# Side-chain substitutions in a minibinder against a plant EF-hand protein

The target is an EF-hand domain-containing protein from flowering plants (Mesangiospermae), and the sequence used may represent a single domain.

Target sequence: MIKVQSVFSTLERGRGFLSLEEVYEALIKLGFSLDSPAFYTVCESFDKSKKGMIQLDEFISLCIFVQSARNLFNSFDTSKQGRVTLDFNQFVYCTANCRI

The site is largely helical. It includes a hydrophobic patch formed by target Ile2, Val4, Leu56, Ile60 and Ile64, polar neighbours such as Gln5, Ser9 and Lys48, and the C-terminal stretch from Phe88 to Ile100.

The binder is a 93-residue minibinder with three helices.

Starting sequence: SEERRRNREQMRELLAELKRLVQQLKELKKELEELRKGGGGESSEKKRLKTLEEISPIYEKIAKVMAKLLKLLEEDDDEEIEIEAEAILFELL

Here is the predicted structure of the unmutated complex.
């Protein structure tokens, strides 16, 4: 069973979508941790219906984005400080690459 | 049995589409890397931005095709197709 599908199906329970609270729980189960402002901003970007209902394709896209952002952040945070300092060009590099 | 055969044919078509999209994505990422190495001219920067603009729709399409395939696998299990789909998703994540 594919992990992303398994987590989604467990919470979705036949409805075809997850609520935002369930998306947060799903992200935690997949090993992602976002604070409230980041979480809701990301959800708004991927919630095409704007009804707070995230379908499987939107959830997959959201996971790919969050993983890409984490990988990029970790490439700069080599000392595991949870914080990085970026100049303007580095910031542009990161935002351009996270749009995948 | 006829429905089961048709579902597996659809799964194979979706899997082929996924593989095609992933290959297209790899080619665009390679082009992006070459443009970065080629320097910072205005023409090169315009090409880089165009390439980035092309990548995002491919990821969106991959997610949609993957979601369709995963829904079919829930209904009509196929171990061989599931293994291939998992490998693609693992590569993306």

Initially, binder helix 2 lies across the hydrophobic patch, its Glu60 forming a salt bridge with target Lys48, while helix 3 and the terminal residue meet target Ile2, Val4 and Ile64. Each mutant is made from, and compared with, the best design so far. All structures and binding effects described here are computed, and none has been measured.

## 1. Mutant L70F

L70F is predicted to be neutral. In helix 2, binder Leu70 rests against target Ile2, Gln5 and Leu56, with a backbone hydrogen bond to Gln5. Phenylalanine keeps Gln5 and reaches Ile60, but gives up the other contacts and the hydrogen bond. Helix 3 also loses contact with target Ile2, as binder Glu86 shifts to target Lys3. The ring appears to trade one set of contacts for another, and the starting design is retained.

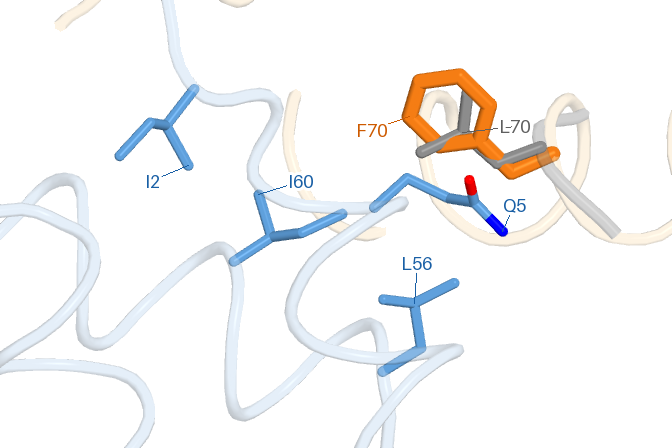
L70F near target Ile2, Gln5, Leu56 and Ile60, with the old side chain in gray, the new one in orange and target residues in blue. Only one of the repeated predictions is pictured each time, with dashes for its possible hydrogen bonds; only those that persist from model to model count as bonds in the text.

## 2. Mutant A67T/E86D/L93A

A67T/E86D/L93A underperforms in silico and yields no reliable binding mode. Before substitution, binder Ala67 fits against target Leu56 and Asp57, Glu86 against Ile2, and the terminal Leu93 against Val4, Cys63 and Ile64. Threonine adds a branch at a close contact, while aspartate and alanine shorten side chains that reach hydrophobic residues. Any of these changes could contribute.

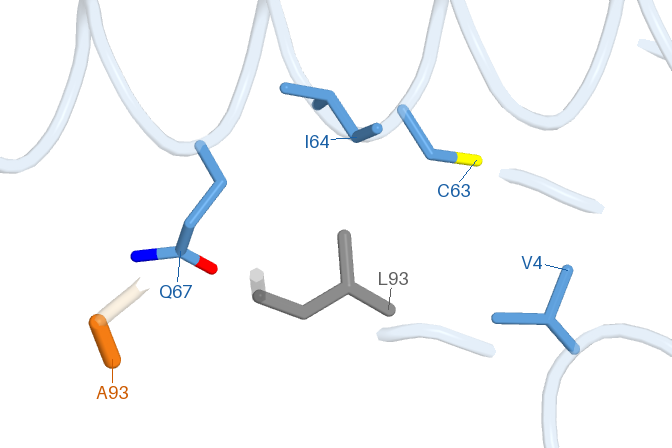
L93A with target Val4, Cys63, Ile64 and Gln67, the mutant overlaid on the earlier design's pose.

## 3. Mutant L52G

L52G is predicted to be beneficial. Leu52 in binder helix 2 lies against target Ala96, whereas glycine only grazes Ala96 and Arg99. The gains appear in helix 1, where binder Lys29 now hydrogen-bonds to target Asn97 and binder Leu32 meets Ala96 and Asn97. Glycine usually costs helix stability, but removing the leucine may let helix 1 approach the target's C-terminal helix. This mutant becomes the best design so far.

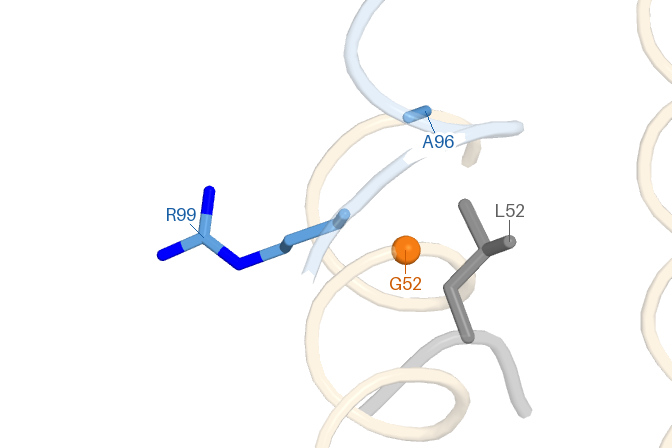
L52G beside target Ala96 and Arg99.

## 4. Mutant L49I/E53Q

The helix 2 pair L49I/E53Q scores below the L52G design. Binder Leu49 contacts target Val92, but isoleucine, which branches closer to the backbone, makes no lasting contact. Binder Glu53 lies against target Arg99, which the uncharged glutamine only brushes. A hydrogen bond from binder Glu82 to the backbone of target Met1 also disappears. Poorer shape matching and lost charge complementarity are both plausible causes.

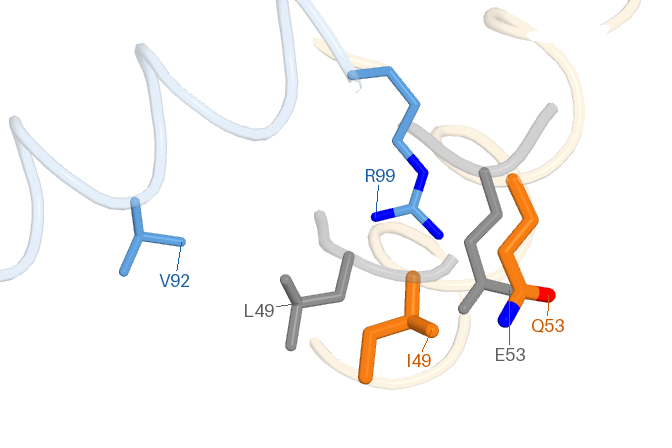
L49I and E53Q with target Val92 and Arg99.

## 5. Mutant L49Q/L70A/E86S

L49Q/L70A/E86S is predicted to be severely damaging, and the binder cannot be placed with confidence. The original residues are spread along the interface: binder Leu49 on target Val92, Leu70 on Ile2 and Gln5, and Glu86 on Ile2. Glutamine makes the first polar, while alanine and serine truncate the others. The combined loss of nonpolar contact probably explains the result.

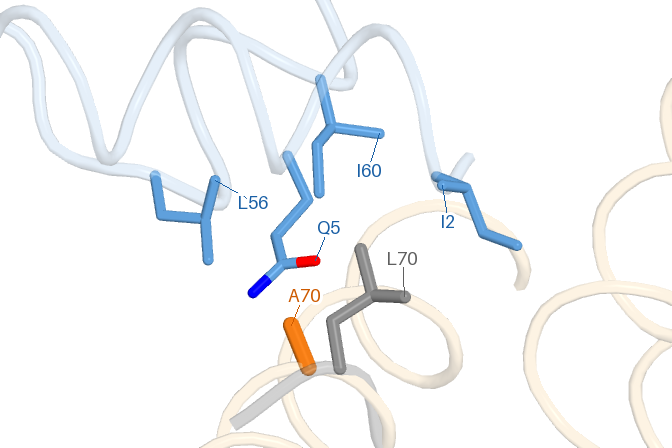
L70A with target Ile2, Gln5, Leu56 and Ile60.

## 6. Mutant Y59K/L70F

Y59K/L70F is predicted to be deleterious, leaving the bound arrangement uncertain. Tyr59 in binder helix 2 contacts target Ile64 and Ile100, and lysine replaces its broad ring with a flexible, charged chain. L70F alters the contact with target Ile2 and Gln5. Its neutral result in mutant 1 casts suspicion on Lys59, although that comparison predates Gly52.

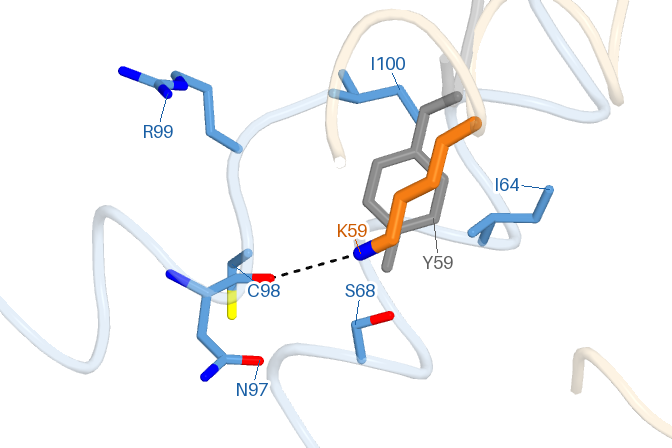
Y59K with target Ile64, Ser68 and Asn97 through Ile100.

## 7. Mutant A85I

A85I underperforms the best design so far in silico. Ala85 in binder helix 3 sits at the limit of contact with target Ile2, and isoleucine closes that gap. However, binder Leu92 loses its contact with target Ile64. The added bulk may displace the helix, so that a local gain costs packing farther along.

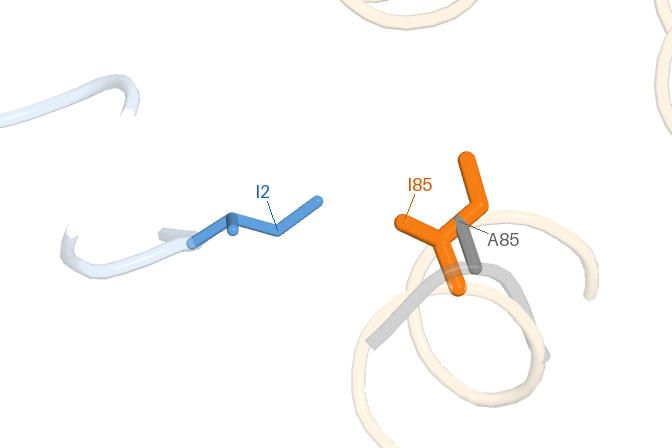
A85I next to target Ile2.

## 8. Mutant L70F/L89W

L70F/L89W is predicted to be advantageous. Binder Phe70 preserves the leucine's contacts with target Ile2 and Gln5, including the backbone hydrogen bond, and adds Leu56 and Ile60. In helix 3, binder Leu89 only skims target Ile2, whereas tryptophan covers Ile2, Val4 and Ile64. Binder Leu32 loses contact with target Tyr93.

The two rings appear to fill the hydrophobic patch more completely. The earlier neutrality of L70F suggests a role for Trp89, alone or in cooperation, but L89W is not tested separately. Both substitutions are carried forward with Gly52.

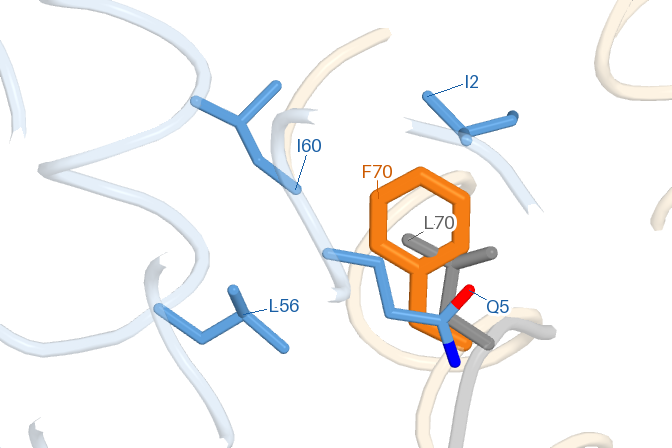
L70F among target Ile2, Gln5, Leu56 and Ile60.

## 9. Mutant I55Q

I55Q scores below the best design so far. Ile55 in binder helix 2 makes only marginal contact with target Ala96 and Asn97. Glutamine does likewise and also grazes Arg99, but binder Leu32 loses its contact with Ala96. The isoleucine may matter indirectly, as a nonpolar support that positions helix 1.

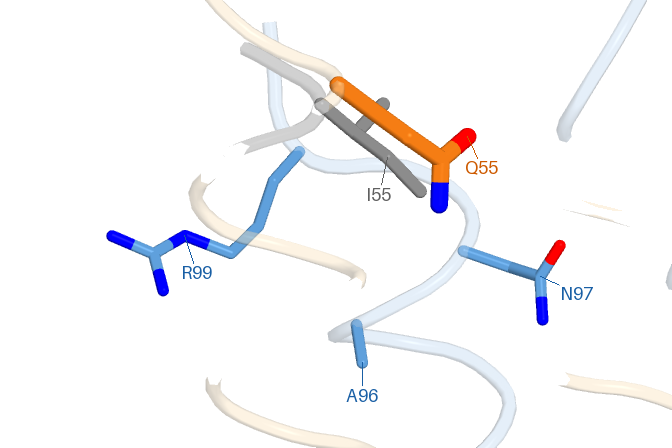
I55Q near target Ala96, Asn97 and Arg99.

## 10. Mutant E53V/I55Y/E60K

A strongly deleterious effect is predicted for E53V/I55Y/E60K. Binder position 53 now has no persistent target contact as either glutamate or valine, and Tyr55 retains only a light touch on target Asn97. Lys60 abolishes the salt bridge to target Lys48 and merely brushes Ile100.

Binder Leu32, Trp89 and Phe90 gain contacts with target Tyr93, Cys63 and Met1, respectively. Meanwhile, the hydrogen bond from binder Lys29 to Asn97 is lost, as is the packing of Leu32 on Ala96 and Phe70 on Ile2. Charge reversal is a likely contributor, though it is not isolated.

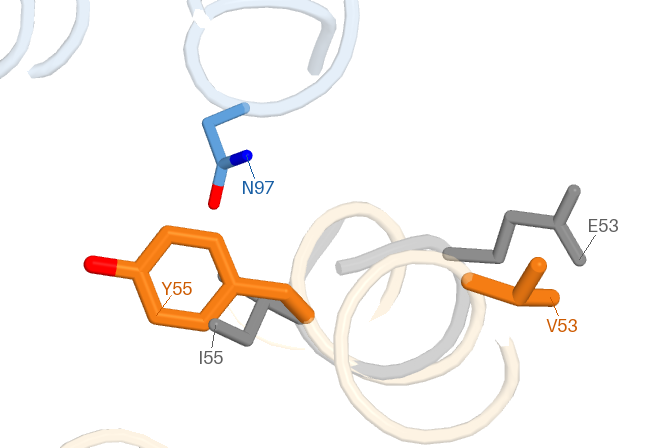
I55Y and E53V with target Asn97, the previous binder overlaid on the new pose.

## 11. Mutant R48E/M66Q/A85P

R48E/M66Q/A85P scores far below the best design so far, with no dependable model of the complex. Binder Arg48 lies loosely beside target Asn89, Val92 and Ala96, Met66 rests on Ile60, and Ala85 is just within reach of Ile2. The substitutions reverse a charge, put an amide against a hydrophobic residue and insert a proline likely to distort helix 3. Their individual costs cannot be separated.

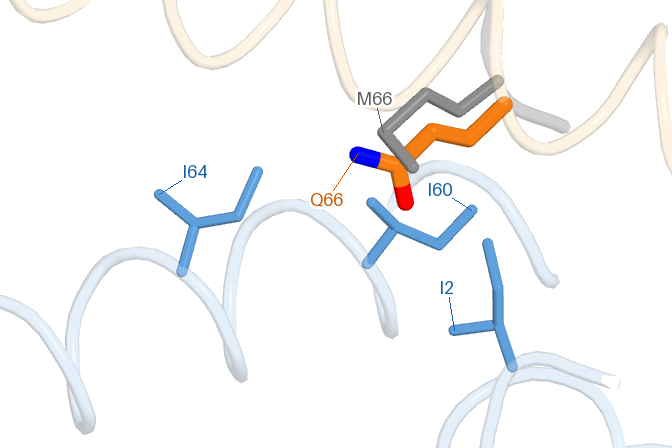
M66Q with target Ile2, Ile60 and Ile64, the mutant overlaid on the earlier design's pose.

## 12. Mutant R36A/Y59K/E91R

R36A/Y59K/E91R is predicted to be damaging. Arg36 in binder helix 1 lies against target Tyr93, a contact that alanine cannot maintain. Binder Lys59 still meets target Ile64, as tyrosine does, and position 91 has no stable target contact with either charge. Binder Trp89 gains target Ile60. Reduced coverage of Tyr93 may be responsible, although Y59K also occurs in the underperforming mutant 6.

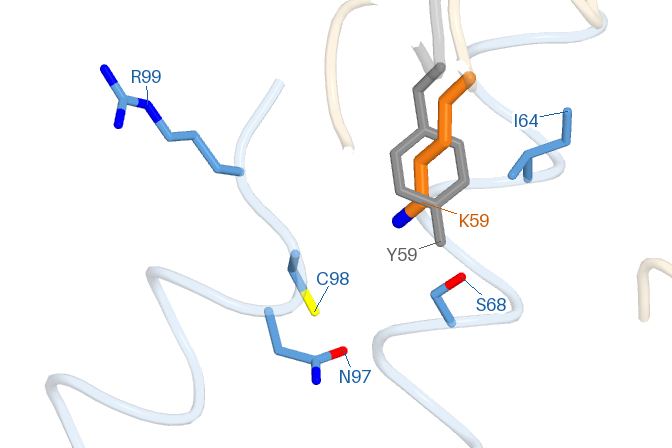
Y59K with target Ile64, Ser68, Asn97, Cys98 and Arg99.

## 13. Mutant L92F

In silico, L92F underperforms. Leu92, at the end of binder helix 3, sits against target Ile64, whereas phenylalanine finds no consistent target contact. Both are hydrophobic, so the difference probably lies in shape, with the rigid ring unable to occupy the leucine's place.

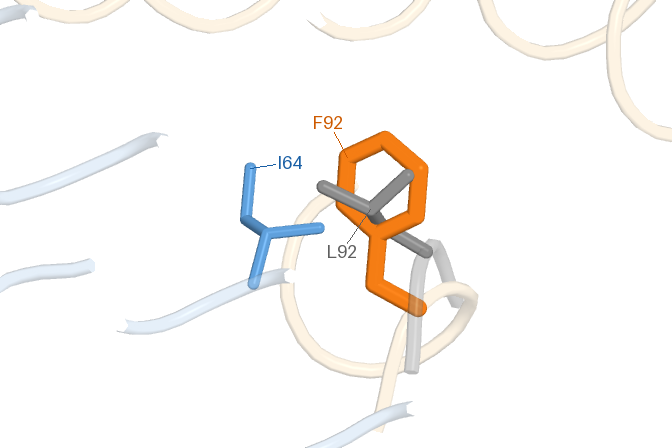
L92F beside target Ile64.

## 14. Mutant E33Q/E53K

E33Q/E53K is predicted to be deleterious. Glu33 in binder helix 1 hydrogen-bonds to target Tyr93, while glutamine, generally a weaker acceptor, scarcely reaches it. The bond between binder Lys29 and target Asn97 is also lost. Binder position 53 stays out of regular contact, so the result may reflect a looser helix 1, though an electrostatic effect of Lys53 remains possible.

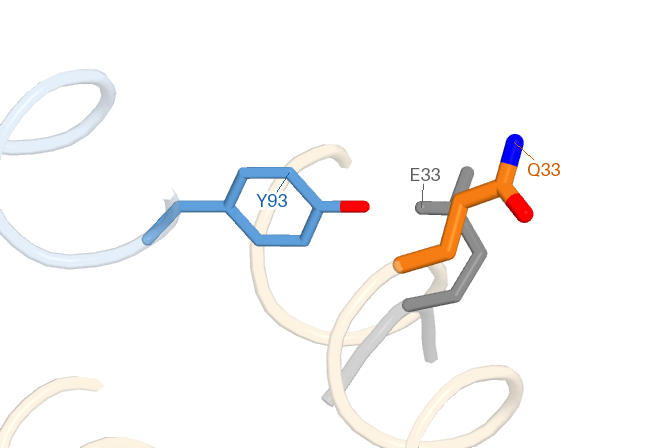
E33Q beside target Tyr93.

## 15. Mutant E45I

E45I scores below the best design so far. Glu45, early in binder helix 2, lies against target Phe88, but isoleucine does not sustain the contact. Binder Lys29 and Glu33 also lose their hydrogen bonds to target Asn97 and Tyr93, and binder Leu32 leaves Ala96. The longer glutamate may help seat this end of the binder in a way that greater hydrophobicity cannot replace.

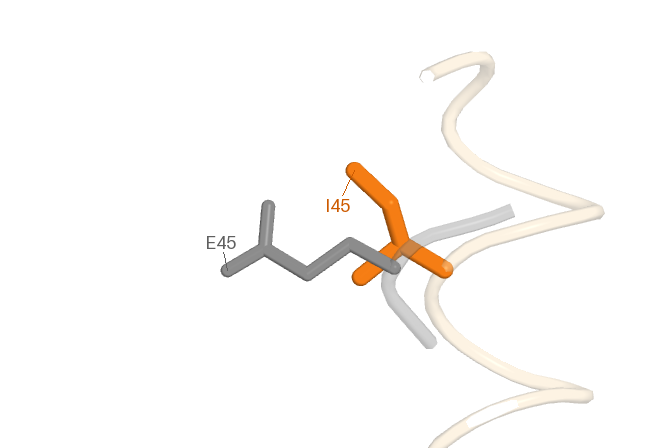
E45I with the previous binder overlaid on the new pose, and no target residue near enough to be drawn.

## 16. Mutant E86L/L92F

E86L/L92F is predicted to be highly damaging and gives no credible bound structure. It alters the helix 3 contacts of binder Glu86 with target Ile2 and binder Leu92 with target Ile64. L92F alone is less harmful, suggesting that Leu86 adds to the penalty. The contacts do not explain why, since leucine would seem to suit an isoleucine neighbour.

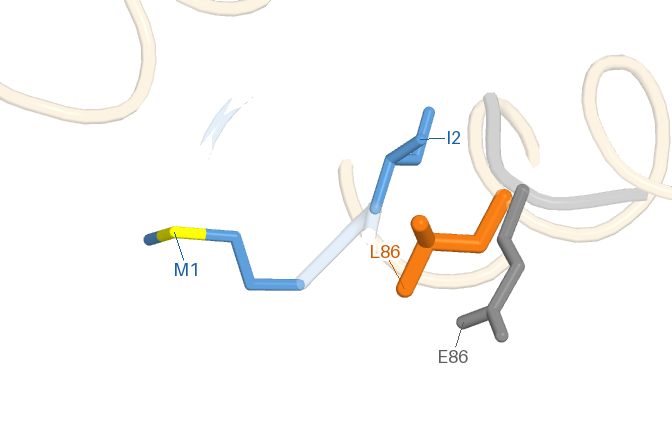
E86L with target Met1 and Ile2, the mutant overlaid on the earlier design's pose.

## 17. Mutant R36F/R48M/M66L

R36F/R48M/M66L outperforms the best design so far by a wide margin in silico. Binder Phe36 keeps the arginine's contact with target Tyr93 and adds Gln90. Binder Met48 settles against target Val92 and Tyr93, replacing the loose contacts of Arg48, while Leu66 preserves the methionine's contact with target Ile60. Binder Leu32 regains Tyr93, and binder Lys29 adds a hydrogen bond to the backbone of target Asn97, although binder Glu33 loses its bond to Tyr93.

Exchanging the arginines for nonpolar residues plausibly builds a hydrophobic cluster around Tyr93, but no substitution can be credited individually. All three are retained.

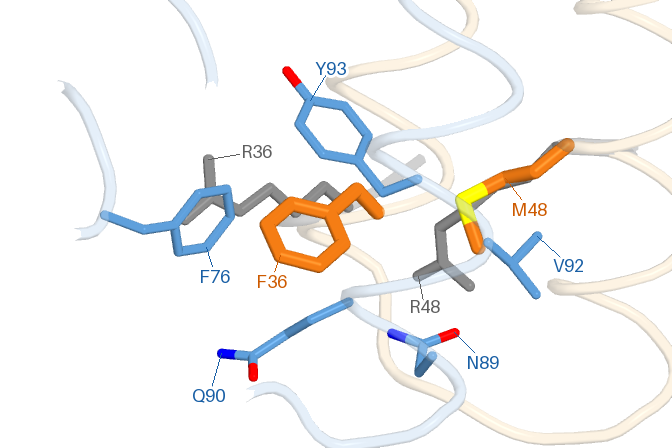
R48M and R36F with target Phe76, Asn89, Gln90, Val92 and Tyr93.

## Final design and preferences of the target

Mutant 17 is the best design overall, carrying R36F/R48M/L52G/M66L/L70F/L89W. It scores far above the starting design, and its interface is predicted with confidence.

Final sequence: SEERRRNREQMRELLAELKRLVQQLKELKKELEELFKGGGGESSEKKMLKTGEEISPIYEKIAKVLAKLFKLLEEDDDEEIEIEAEAIWFELL

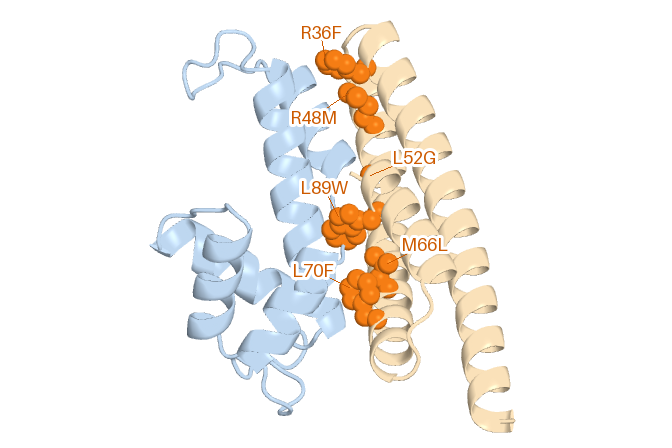
The final complex, with the target in pale blue, the binder in pale orange and side chains that differ from the start as orange spheres.

The predictions favor nonpolar coverage of two regions. Around target Met1, Val4, Leu56, Ile60 and Ile64, they favor the binder's aromatic pair Phe70 and Trp89, supported by Tyr59 and leucines at 66, 92 and 93, with small residues at 67 and 85. Around target Val92, Tyr93 and Ala96, they favor binder Leu32, Phe36, Met48 and Leu49, with Ile55 nearby and glycine at 52 apparently leaving room for helix 1.

The favored design also keeps polar partners: binder Lys29 for target Asn97, Glu60 for Lys48 and Glu74 for Ser9. Binder Glu45 and Glu86 fare better than the replacements tried, despite facing hydrophobic residues.

The predictions argue against isoleucine at binder positions 45 and 85, glutamine at 55 and phenylalanine at 92. Less directly, because the evidence comes from combined substitutions, they disfavor truncating contact residues, making nonpolar contacts polar, reversing the charge at binder position 60 and placing proline in helix 3. Added hydrophobic bulk appears useful where it fills available space without displacing neighbouring contacts.